# Fitting an antibody to a surface of mixed chemistry

How can one binder cover an oily patch while also satisfying the charged and polar groups around it? That is the problem posed by this largely helical site on the anti-sigma-factor antagonist from Methanomicrobiales, where hydrophobic side chains lie alongside serines, lysines and an arginine. All structures and binding effects described here are predicted by computation, not measured in a laboratory.

Target sequence: MALCTVREKGDCLIVTLPVSLDHVEAMALEKELREYVAREPKALLCDMSGSEYISSSGLRVFLAIGKKAKESHVHFGVFALTKFVDHIISMTGFTQIIAIYDTEEAAVRAVSRL

Starting antibody Fv: VH: QVQLVQSGAEVKKPGESVKVSCKASGYTFTDYNMHWVRQAPGQGLEWMGWINPENGETQYNEKFKGRVTITADKSTSTAYMELSSLRSEDTAVYYCARGDLDFDYWGQGTTVTVSS VL: DIQMTQSPSSLSASVGDRVTITCKASQNIFDFFAWYQQKPGKAPKLLISSASSLQSGVPSRFSGSGSGTDFTLTISSLQPEDFATYFCQQHFSSSRTFGQGTKVEIK

Predicted starting complex, target first:
């Protein structure tokens, strides 16, 4: 059973992430996201509007996916962070490592300018 | 394999500046942040700051704000740390370390001695 | 800054002993925590990431546990090559901080 749901919007894949992104789900999450990167969309954009928590293990998935996406010329980004997840990502300095957008519309607009 | 090779030991006088280099190989230089960490003789580890070599953004430990400058040259895959207005308490081994969260590879260290 | 306090500051143990080192954070850092080993004259080496994940090539006698504020490094059967100083580190804040270190000496 998939952790994520996926939809297409233009040349982008929009992936809705689960409520918790911790060590329990990290391996399965990475596997699913790698499969989406392998389709070589213009961008892989993760909807985090339903995500309430992310651990260090969860952030490492984003690091791995971001590097894989870069190798495959796929733009990788996340959007619609909840308050707590935004705090963790900001505190860790992760905002300087991955693309982060306020909304799906902002993310899609940024990709169209690539 | 990942390697971080630092410039050689330096002997400086108080008030001078030192610039330490860290040349990266075995990975894509712009994929990881580069950190600088120092260790005074017989002391623990002290984080100085980091640079994102892709875009040049930096963050510094407030203790060193105004005295430390971290830069990166994408064309040579080399990071630099410059510490100005040196004092005797700046005598330490200076390390570069790769990582976005924790530090998985470290340079061999550069000894900087500040004495009159 | 998030303060990291290790204990003990040093210990002496025999080959084969079980060794435990603790580290306390001044605030909740969840699992944003690492252990490093440093031998004299060498750079630190990452042992454990995310509080409990062993790095590749690190012997299985090393283990890490804890989350939140209290973290533990355990060496189940001390070997001569484990004679070193161990540092904890938080990476919850972009401004990384380390514990003061624990020196492990062989009796």
């Amino acid at each position: 059973m998939a952790l994520c749901t996926v939809r297409e919007k233009g040349d982008c894949l929009i992936v809705t992430l689960p409520v918790s992104l911790d060590h329990v789900e990290a391996m399965a999450l990475e596997k699913e996201l790698r499969e989406y990167v392998a389709r070589e969309p213009k961008a892989l954009l993760c909807d985090m509007s339903g995500s309430e928590y992310i651990s260090s293990s969860g952030l490492r998935v984003f690091l791995a996916i971001g590097k894989k996406a870069k190798e495959s010329h796929v733009h990788f980004g996340v959007f619609a962070l909840t308050k707590f997840v935004d705090h963790i990502i900001s505190m860790t300095g992760f905002t300087q490592i991955i693309a982060i957008y306020d909304t799906e519309e902002a993310a899609v607009r940024a990709v169209s300018r690539l | 394999q990942v390697q971080l090779v630092q410039s050689g030991a330096e002997v400086k006088k108080p008030g001078e500046s030192v610039k330490v280099s860290c040349k990266a190989s075995g990975y894509t230089f712009t994929d990881y942040n580069m950190h600088w960490v120092r260790q005074a003789p017989g002391q623990g580890l002290e984080w100085m700051g980091w640079i994102n070599p892709e875009n040049g953004e930096t963050q510094y430990n407030e203790k060193f704000k105004g005295r430390v400058t971290i830069t990166a040259d994408k064309s040579t895959s080399t990071a630099y740390m410059e510490l100005s207005s040196l004092r005797s308490e700046d005598t330490a081994v200076y390390y570069c370390a790769r990582g976005d969260l924790d530090f998985d590879y470290w340079g061999q260290g550069t000894t900087v001695t500040v004495s009159s | 800054d998030i303060q990291m306090t290790q204990s003990p500051s040093s210990l002496s143990a025999s080959v084969g002993d079980r060794v435990t080192i603790t580290c306390k954070a001044s605030q909740n850092i969840f699992d944003f925590f690492a252990w490093y080993q440093q031998k004299p004259g060498k750079a630190p080496k990452l042992l454990i990431s995310s509080a409990s994940s062993l790095q590749s090539g690190v012997p299985s006698r090393f283990s890490g546990s804890g989350s939140g504020t209290d973290f533990t490094l355990t060496i189940s059967s001390l070997q001569p090559e484990d004679f070193a100083t161990y540092f904890c580190q938080q990476h919850f804040s972009s401004s990384r901080t380390f514990g003061q270190g624990t020196k492990v000496e062989i009796k």

Binder residues carry H: for the heavy chain or L: for the light chain, and target residues have no prefix. Numbering is sequential along each chain. Each mutant is made from, and compared with, the reference, meaning the best design so far.

## 1. L:Phe30 to Met

Q: What happens when L:Phe30 in CDR-L1 becomes Met?

A: The mutation is predicted to be helpful, and this mutant becomes the reference. Met rests against the target's Tyr53 and Phe84, as Phe did. With the partners unchanged, a plausible explanation is that a flexible chain fits these aromatic residues better than a rigid ring does.

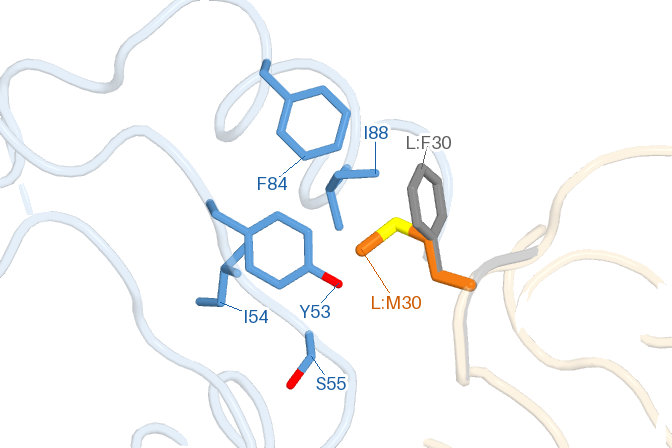
L:Phe30 to Met, with the old side chain in gray, the new one in orange and target residues, including Tyr53, Phe84 and Ile88, in blue. Only one of the repeated predictions is pictured each time, with dashes for its possible hydrogen bonds; the text goes by what most predictions agree on, which may be fewer bonds.

## 2. H:Asp102 to Glu

Q: Does lengthening an acid in CDR-H3, H:Asp102 to Glu, matter?

A: It is predicted to be helpful and is carried forward. Either acid forms a salt bridge with Arg60, but Glu's extra methylene may allow a more comfortable geometry. Elsewhere, L:Asp31 gains a hydrogen bond to Ser56.

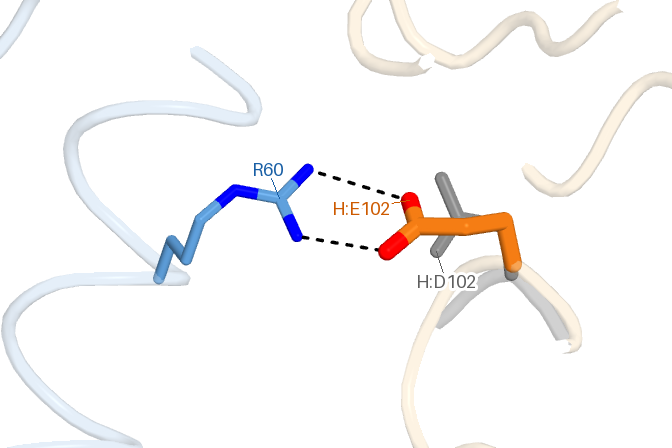
H:Asp102 to Glu beside the target's Arg60.

## 3. L:Ser93 to Asp

Q: How does the design respond to L:Ser93 to Asp in CDR-L3?

A: This mutation is predicted to be harmful, so Ser stays. Both residues only graze Merely one target side chain, Met91, and the differences appear in the heavy chain. H:Trp50 and H:Asn52 lose their contacts with Gln96, while H:Asp100 trades Ile97 for Phe94. The added charge may shift how the whole antibody sits.

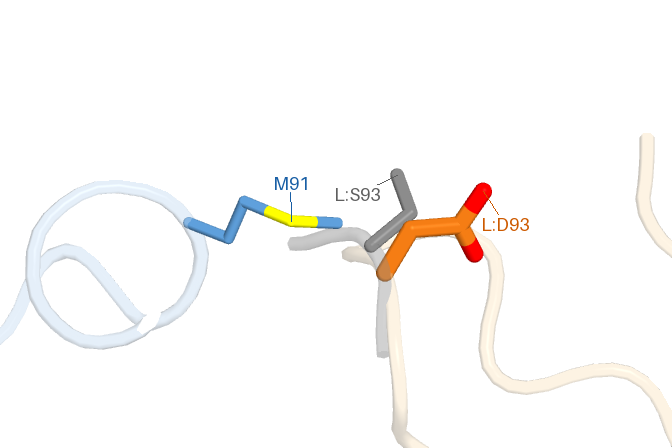
L:Ser93 to Asp near the target's Met91.

## 4. L:His91 to Pro

Q: What about L:His91 to Pro, in the same loop?

A: Pro is predicted to be harmful and is not kept. Like His in the reference, it hardly reaches Thr92, yet H:Leu101 loses its packing against Arg60. Proline restricts the backbone, which might disturb the neighbouring CDR-H3 indirectly.

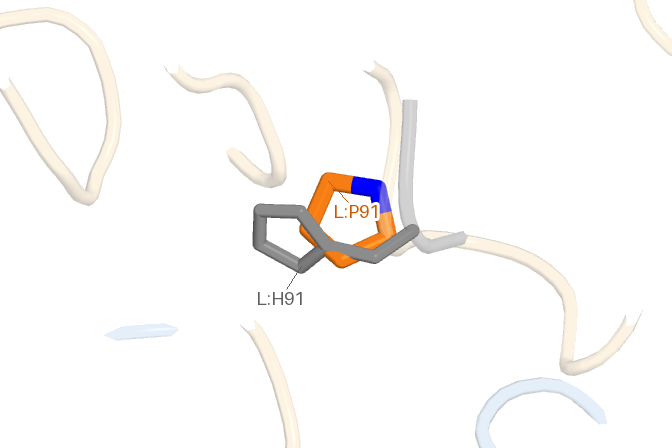
L:His91 to Pro, with no target residue near enough to be drawn.

## 5. L:Phe32 to Trp

Q: What does a larger ring do in CDR-L1, with L:Phe32 to Trp?

A: It is predicted to be very harmful, and the reference stands. Phe nestles among Ser55, Ser56, Leu59, Ile88 and Thr92. With Trp, the complex cannot be modelled reliably, so its contacts are unknown. The double ring may be too large for this space.

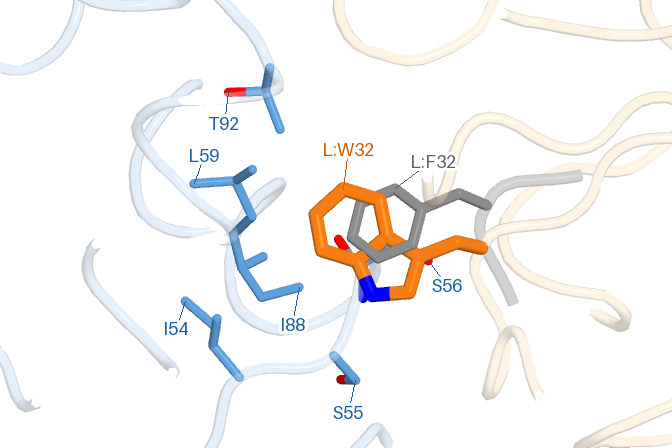
L:Phe32 to Trp, with target residues including Ser56, Leu59, Ile88 and Thr92.

## 6. L:Ser94 to Ala

Q: What follows from removing a hydroxyl in CDR-L3, L:Ser94 to Ala?

A: The change is predicted to be harmless but brings no gain, so Ser remains. The hydrogen bond to Met91 joins backbone to backbone and survives the mutation, which suggests that the hydroxyl contributes little.

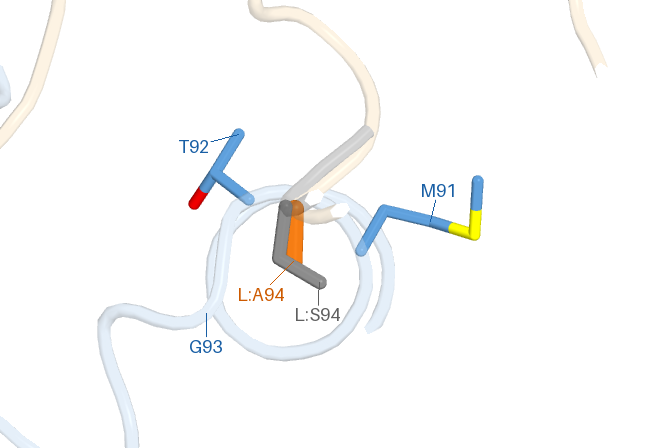
L:Ser94 to Ala alongside the target's Met91, Thr92 and Gly93.

## 7. H:Leu101 to Ile

Q: How does a swap of isomers, H:Leu101 to Ile, fare in CDR-H3?

A: The swap is predicted to be harmful, and Leu is retained. Leu lies against Arg60, Leu63 and Phe94, whereas Ile misses Phe94. H:Asp31 also loses contact with Lys67, and L:Asp31 loses a hydrogen bond to Ser56. Branching closer to the backbone probably fits this surface less well.

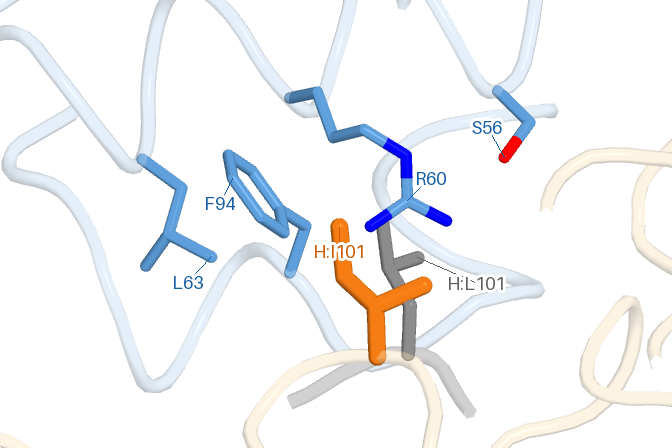
H:Leu101 to Ile among the target's Ser56, Arg60, Leu63 and Phe94.

## 8. L:Phe32 to Leu

Q: What if CDR-L1 takes a smaller side chain, L:Phe32 to Leu?

A: Leu is predicted to be harmful and is set aside. It keeps Ser56 and Leu59 but gives up Ser55, Ile88 and Thr92, and L:Met30 comes away from Tyr53 and Phe84. A new contact between H:Glu57 and Gln96 evidently does not compensate. Taken with the Trp mutant, this suggests a space sized for Phe.

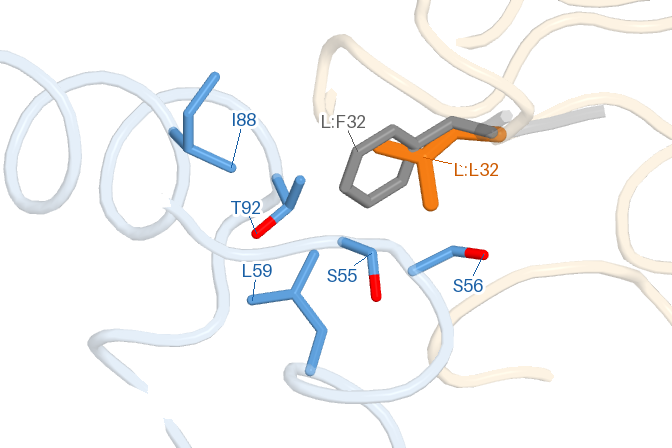
L:Phe32 to Leu with the target's Ser55, Ser56, Leu59, Ile88 and Thr92.

## 9. L:Met30 to Phe

Q: With H:Glu102 now present, what does L:Met30 to Phe do?

A: Restoring the ring in CDR-L1 is predicted to be harmful, so Met stays. In the current reference, Met reaches Ile88 as well as Tyr53 and Phe84. Phe meets only the aromatic pair, and L:Phe92 also loses Ile88. This supports the idea that flexibility suits the patch.

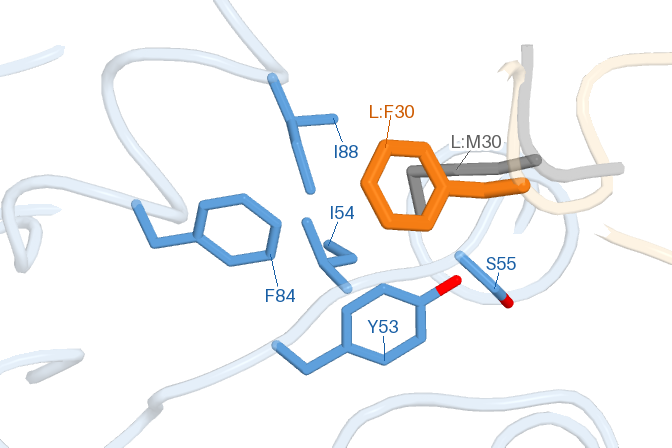
L:Met30 to Phe, with target residues including Tyr53, Phe84 and Ile88.

## 10. L:Ser50 to Phe

Q: What is the effect of L:Ser50 to Phe in CDR-L2?

A: This mutation is predicted to be severely harmful and is dropped. Ser hydrogen-bonds to Ser56 and Arg60. Phe presses against both, and against Ser57, but cannot replace those bonds, while L:Met30 loses Ile88. Covering polar groups with a bulky, nonpolar ring is the likely cost.

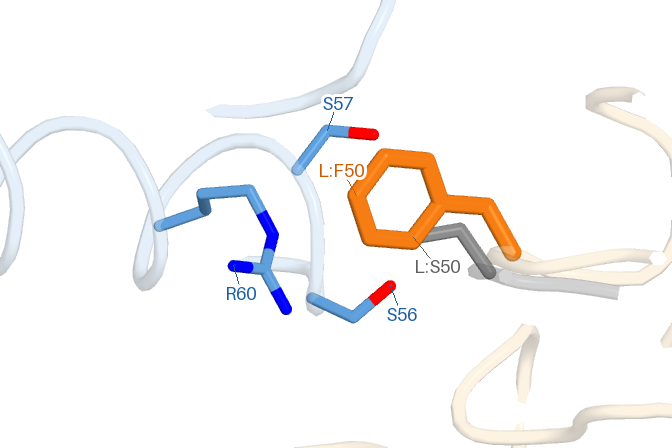
L:Ser50 to Phe next to the target's Ser56, Ser57 and Arg60.

## 11. H:Asp100 to Glu

Q: How does CDR-H3 take another longer acid, H:Asp100 to Glu?

A: Here Glu is predicted to be harmless, with no clear advantage, and Asp is kept. Both touch Leu63 and Ile97 and form a salt bridge with Lys67. The H:Thr30 hydrogen bond to Lys70 and the H:Asp31 contact with Lys67 disappear at little apparent cost.

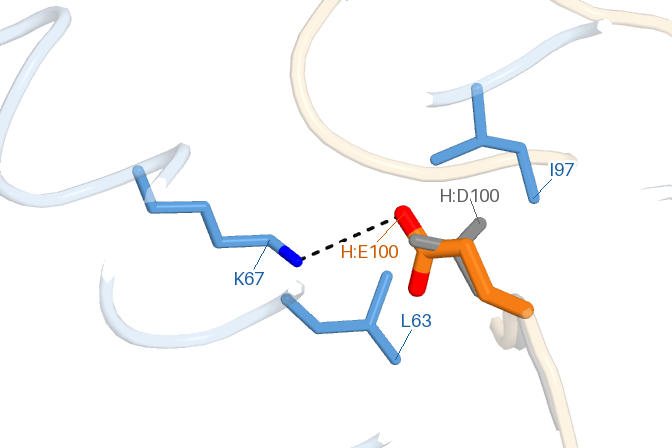
H:Asp100 to Glu with the target's Leu63, Lys67 and Ile97.

## 12. L:Ser49 to Thr

Q: What comes of the framework mutation L:Ser49 to Thr?

A: It is predicted to be harmless, leaving the design about level and the reference unchanged. Either residue just brushes Arg60, so the added methyl seems to have little to engage. L:Met30 loses Ile88 here too, suggesting that this contact alone is not decisive.

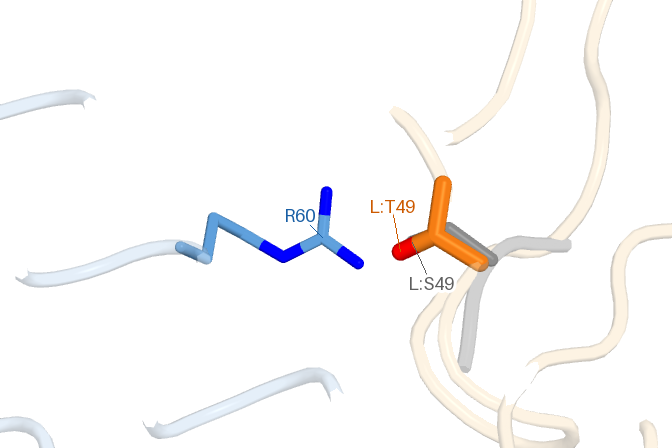
L:Ser49 to Thr near the target's Arg60.

## 13. L:Phe92 to Leu

Q: What happens when CDR-L3 gives up a ring, with L:Phe92 to Leu?

A: Leu is predicted to be helpful, making this mutant the new reference. Phe contacts Ile88 and Met91, while Leu keeps Met91 and forms a backbone hydrogen bond with Thr92, one also seen in the starting design. Farther away, H:Glu57 meets Gln96 and H:Thr30 loses its bond to Lys70. The smaller side chain may let the loop's backbone settle more favorably.

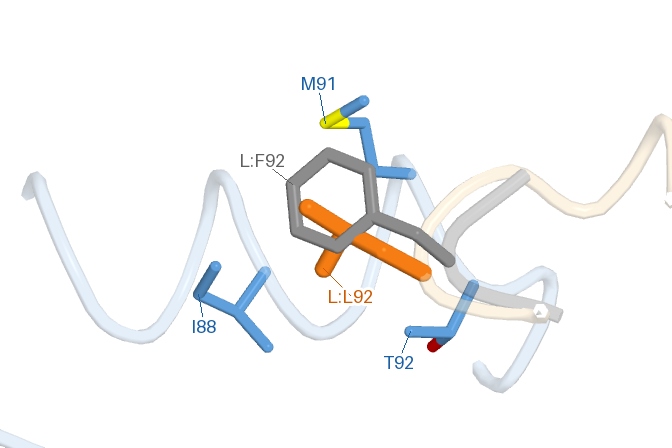
L:Phe92 to Leu beside the target's Ile88, Met91 and Thr92.

## 14. H:Glu54 to Trp

Q: How does CDR-H2 respond to H:Glu54 to Trp?

A: The mutation is predicted to be strongly harmful, so Glu remains. In the reference, Glu only skims Lys70. Trp leans on Gln96 instead, and both H:Asn52 and H:Glu57 lose their hold on that residue. H:Asp100 exchanges Leu63 for Phe94, and H:Asp31 gains a backbone hydrogen bond to Lys67. The large ring appears to displace more useful contacts than it creates.

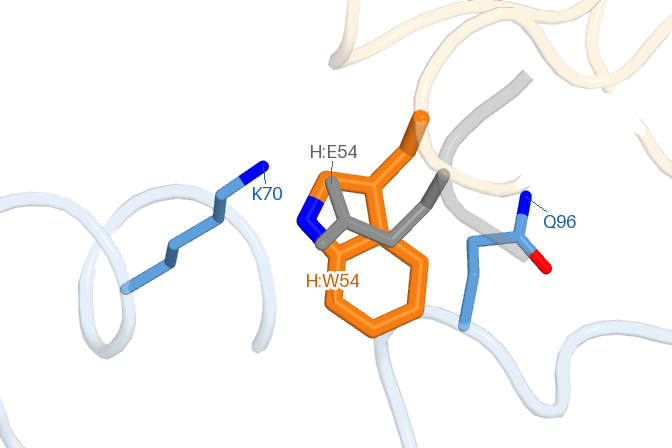
H:Glu54 to Trp with the target's Lys70 and Gln96.

## 15. H:Tyr32 to Phe

Q: Does H:Tyr32 to Phe in CDR-H1 make a difference?

A: Losing the hydroxyl is predicted to be harmless, though no improvement, and Tyr stays. Both rings lie against Lys67, so the hydroxyl seems dispensable.

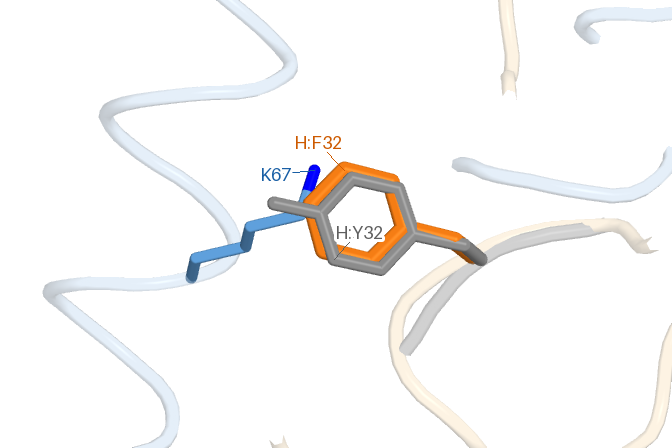
H:Tyr32 to Phe beside the target's Lys67.

## 16. H:Tyr32 to Glu

Q: What does a charge do at the same position, with H:Tyr32 to Glu?

A: Glu is likewise predicted to be harmless without being better, and it is not adopted. It forms a salt bridge with Lys67 in place of the ring's packing, and H:Thr30 regains its bond to Lys70. However, H:Asp100 loses its own bridge to Lys67, so the lysine appears simply to change partners.

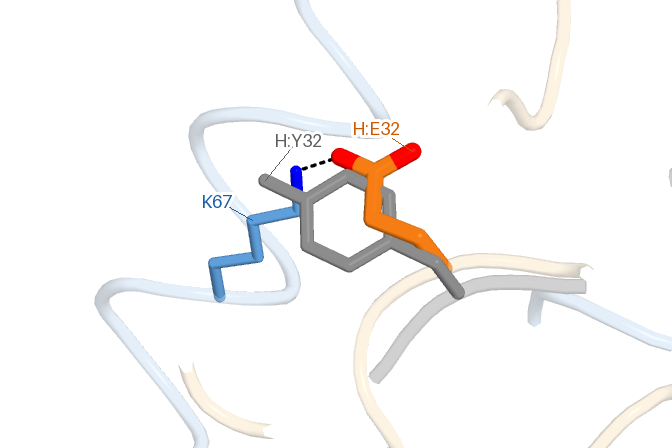
H:Tyr32 to Glu with the target's Lys67.

## What this target wants

The best design overall is mutant 13, which combines L:Phe30 to Met, H:Asp102 to Glu and L:Phe92 to Leu. It is predicted to be far better than the starting antibody, and its interface is modelled with confidence.

Final sequence: VH: QVQLVQSGAEVKKPGESVKVSCKASGYTFTDYNMHWVRQAPGQGLEWMGWINPENGETQYNEKFKGRVTITADKSTSTAYMELSSLRSEDTAVYYCARGDLEFDYWGQGTTVTVSS VL: DIQMTQSPSSLSASVGDRVTITCKASQNIMDFFAWYQQKPGKAPKLLISSASSLQSGVPSRFSGSGSGTDFTLTISSLQPEDFATYFCQQHLSSSRTFGQGTKVEIK

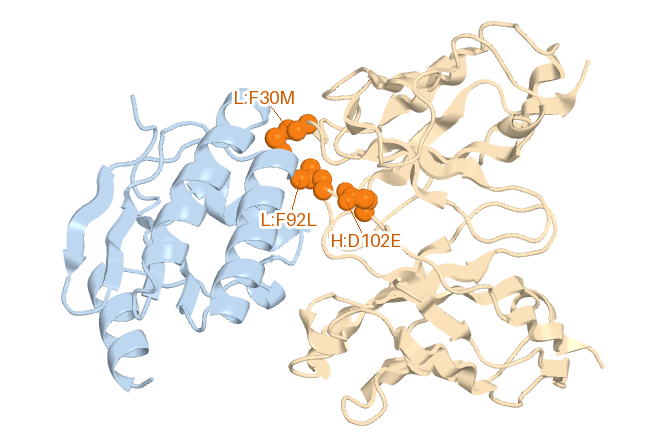
The whole final complex, with the target in pale blue, the binder in pale orange and the side chains that differ from the start as orange spheres.

On the hydrophobic surface, the predictions favor matching shape over adding bulk. That means flexible L:Met30 against Tyr53, Phe84 and Ile88, the single ring of L:Phe32 against Leu59, Ile88 and Thr92, L:Leu92 on Met91, and H:Leu101 reaching Leu63 and Phe94.

Around that surface, they favor an acid for each positive charge: H:Glu102 for Arg60, Asp or Glu at H:100 for Lys67, and H:Asp31 for Lys70. Small, polar L:Ser50 bonds to Ser56 and Arg60, with L:Asp31 also engaging Ser56. H:Asn52 and H:Glu57 hold Gln96, and the CDR-L3 backbone pairs with Met91 and Thr92.

The mutations tried at H:Tyr32, L:Ser49 and L:Ser94 are tolerated. The predictions argue against bulky rings at L:50 or H:54, a larger or smaller replacement for L:Phe32, Ile at H:101, and Pro at L:91 or Asp at L:93, where residues that scarcely meet the target can still unsettle contacts elsewhere.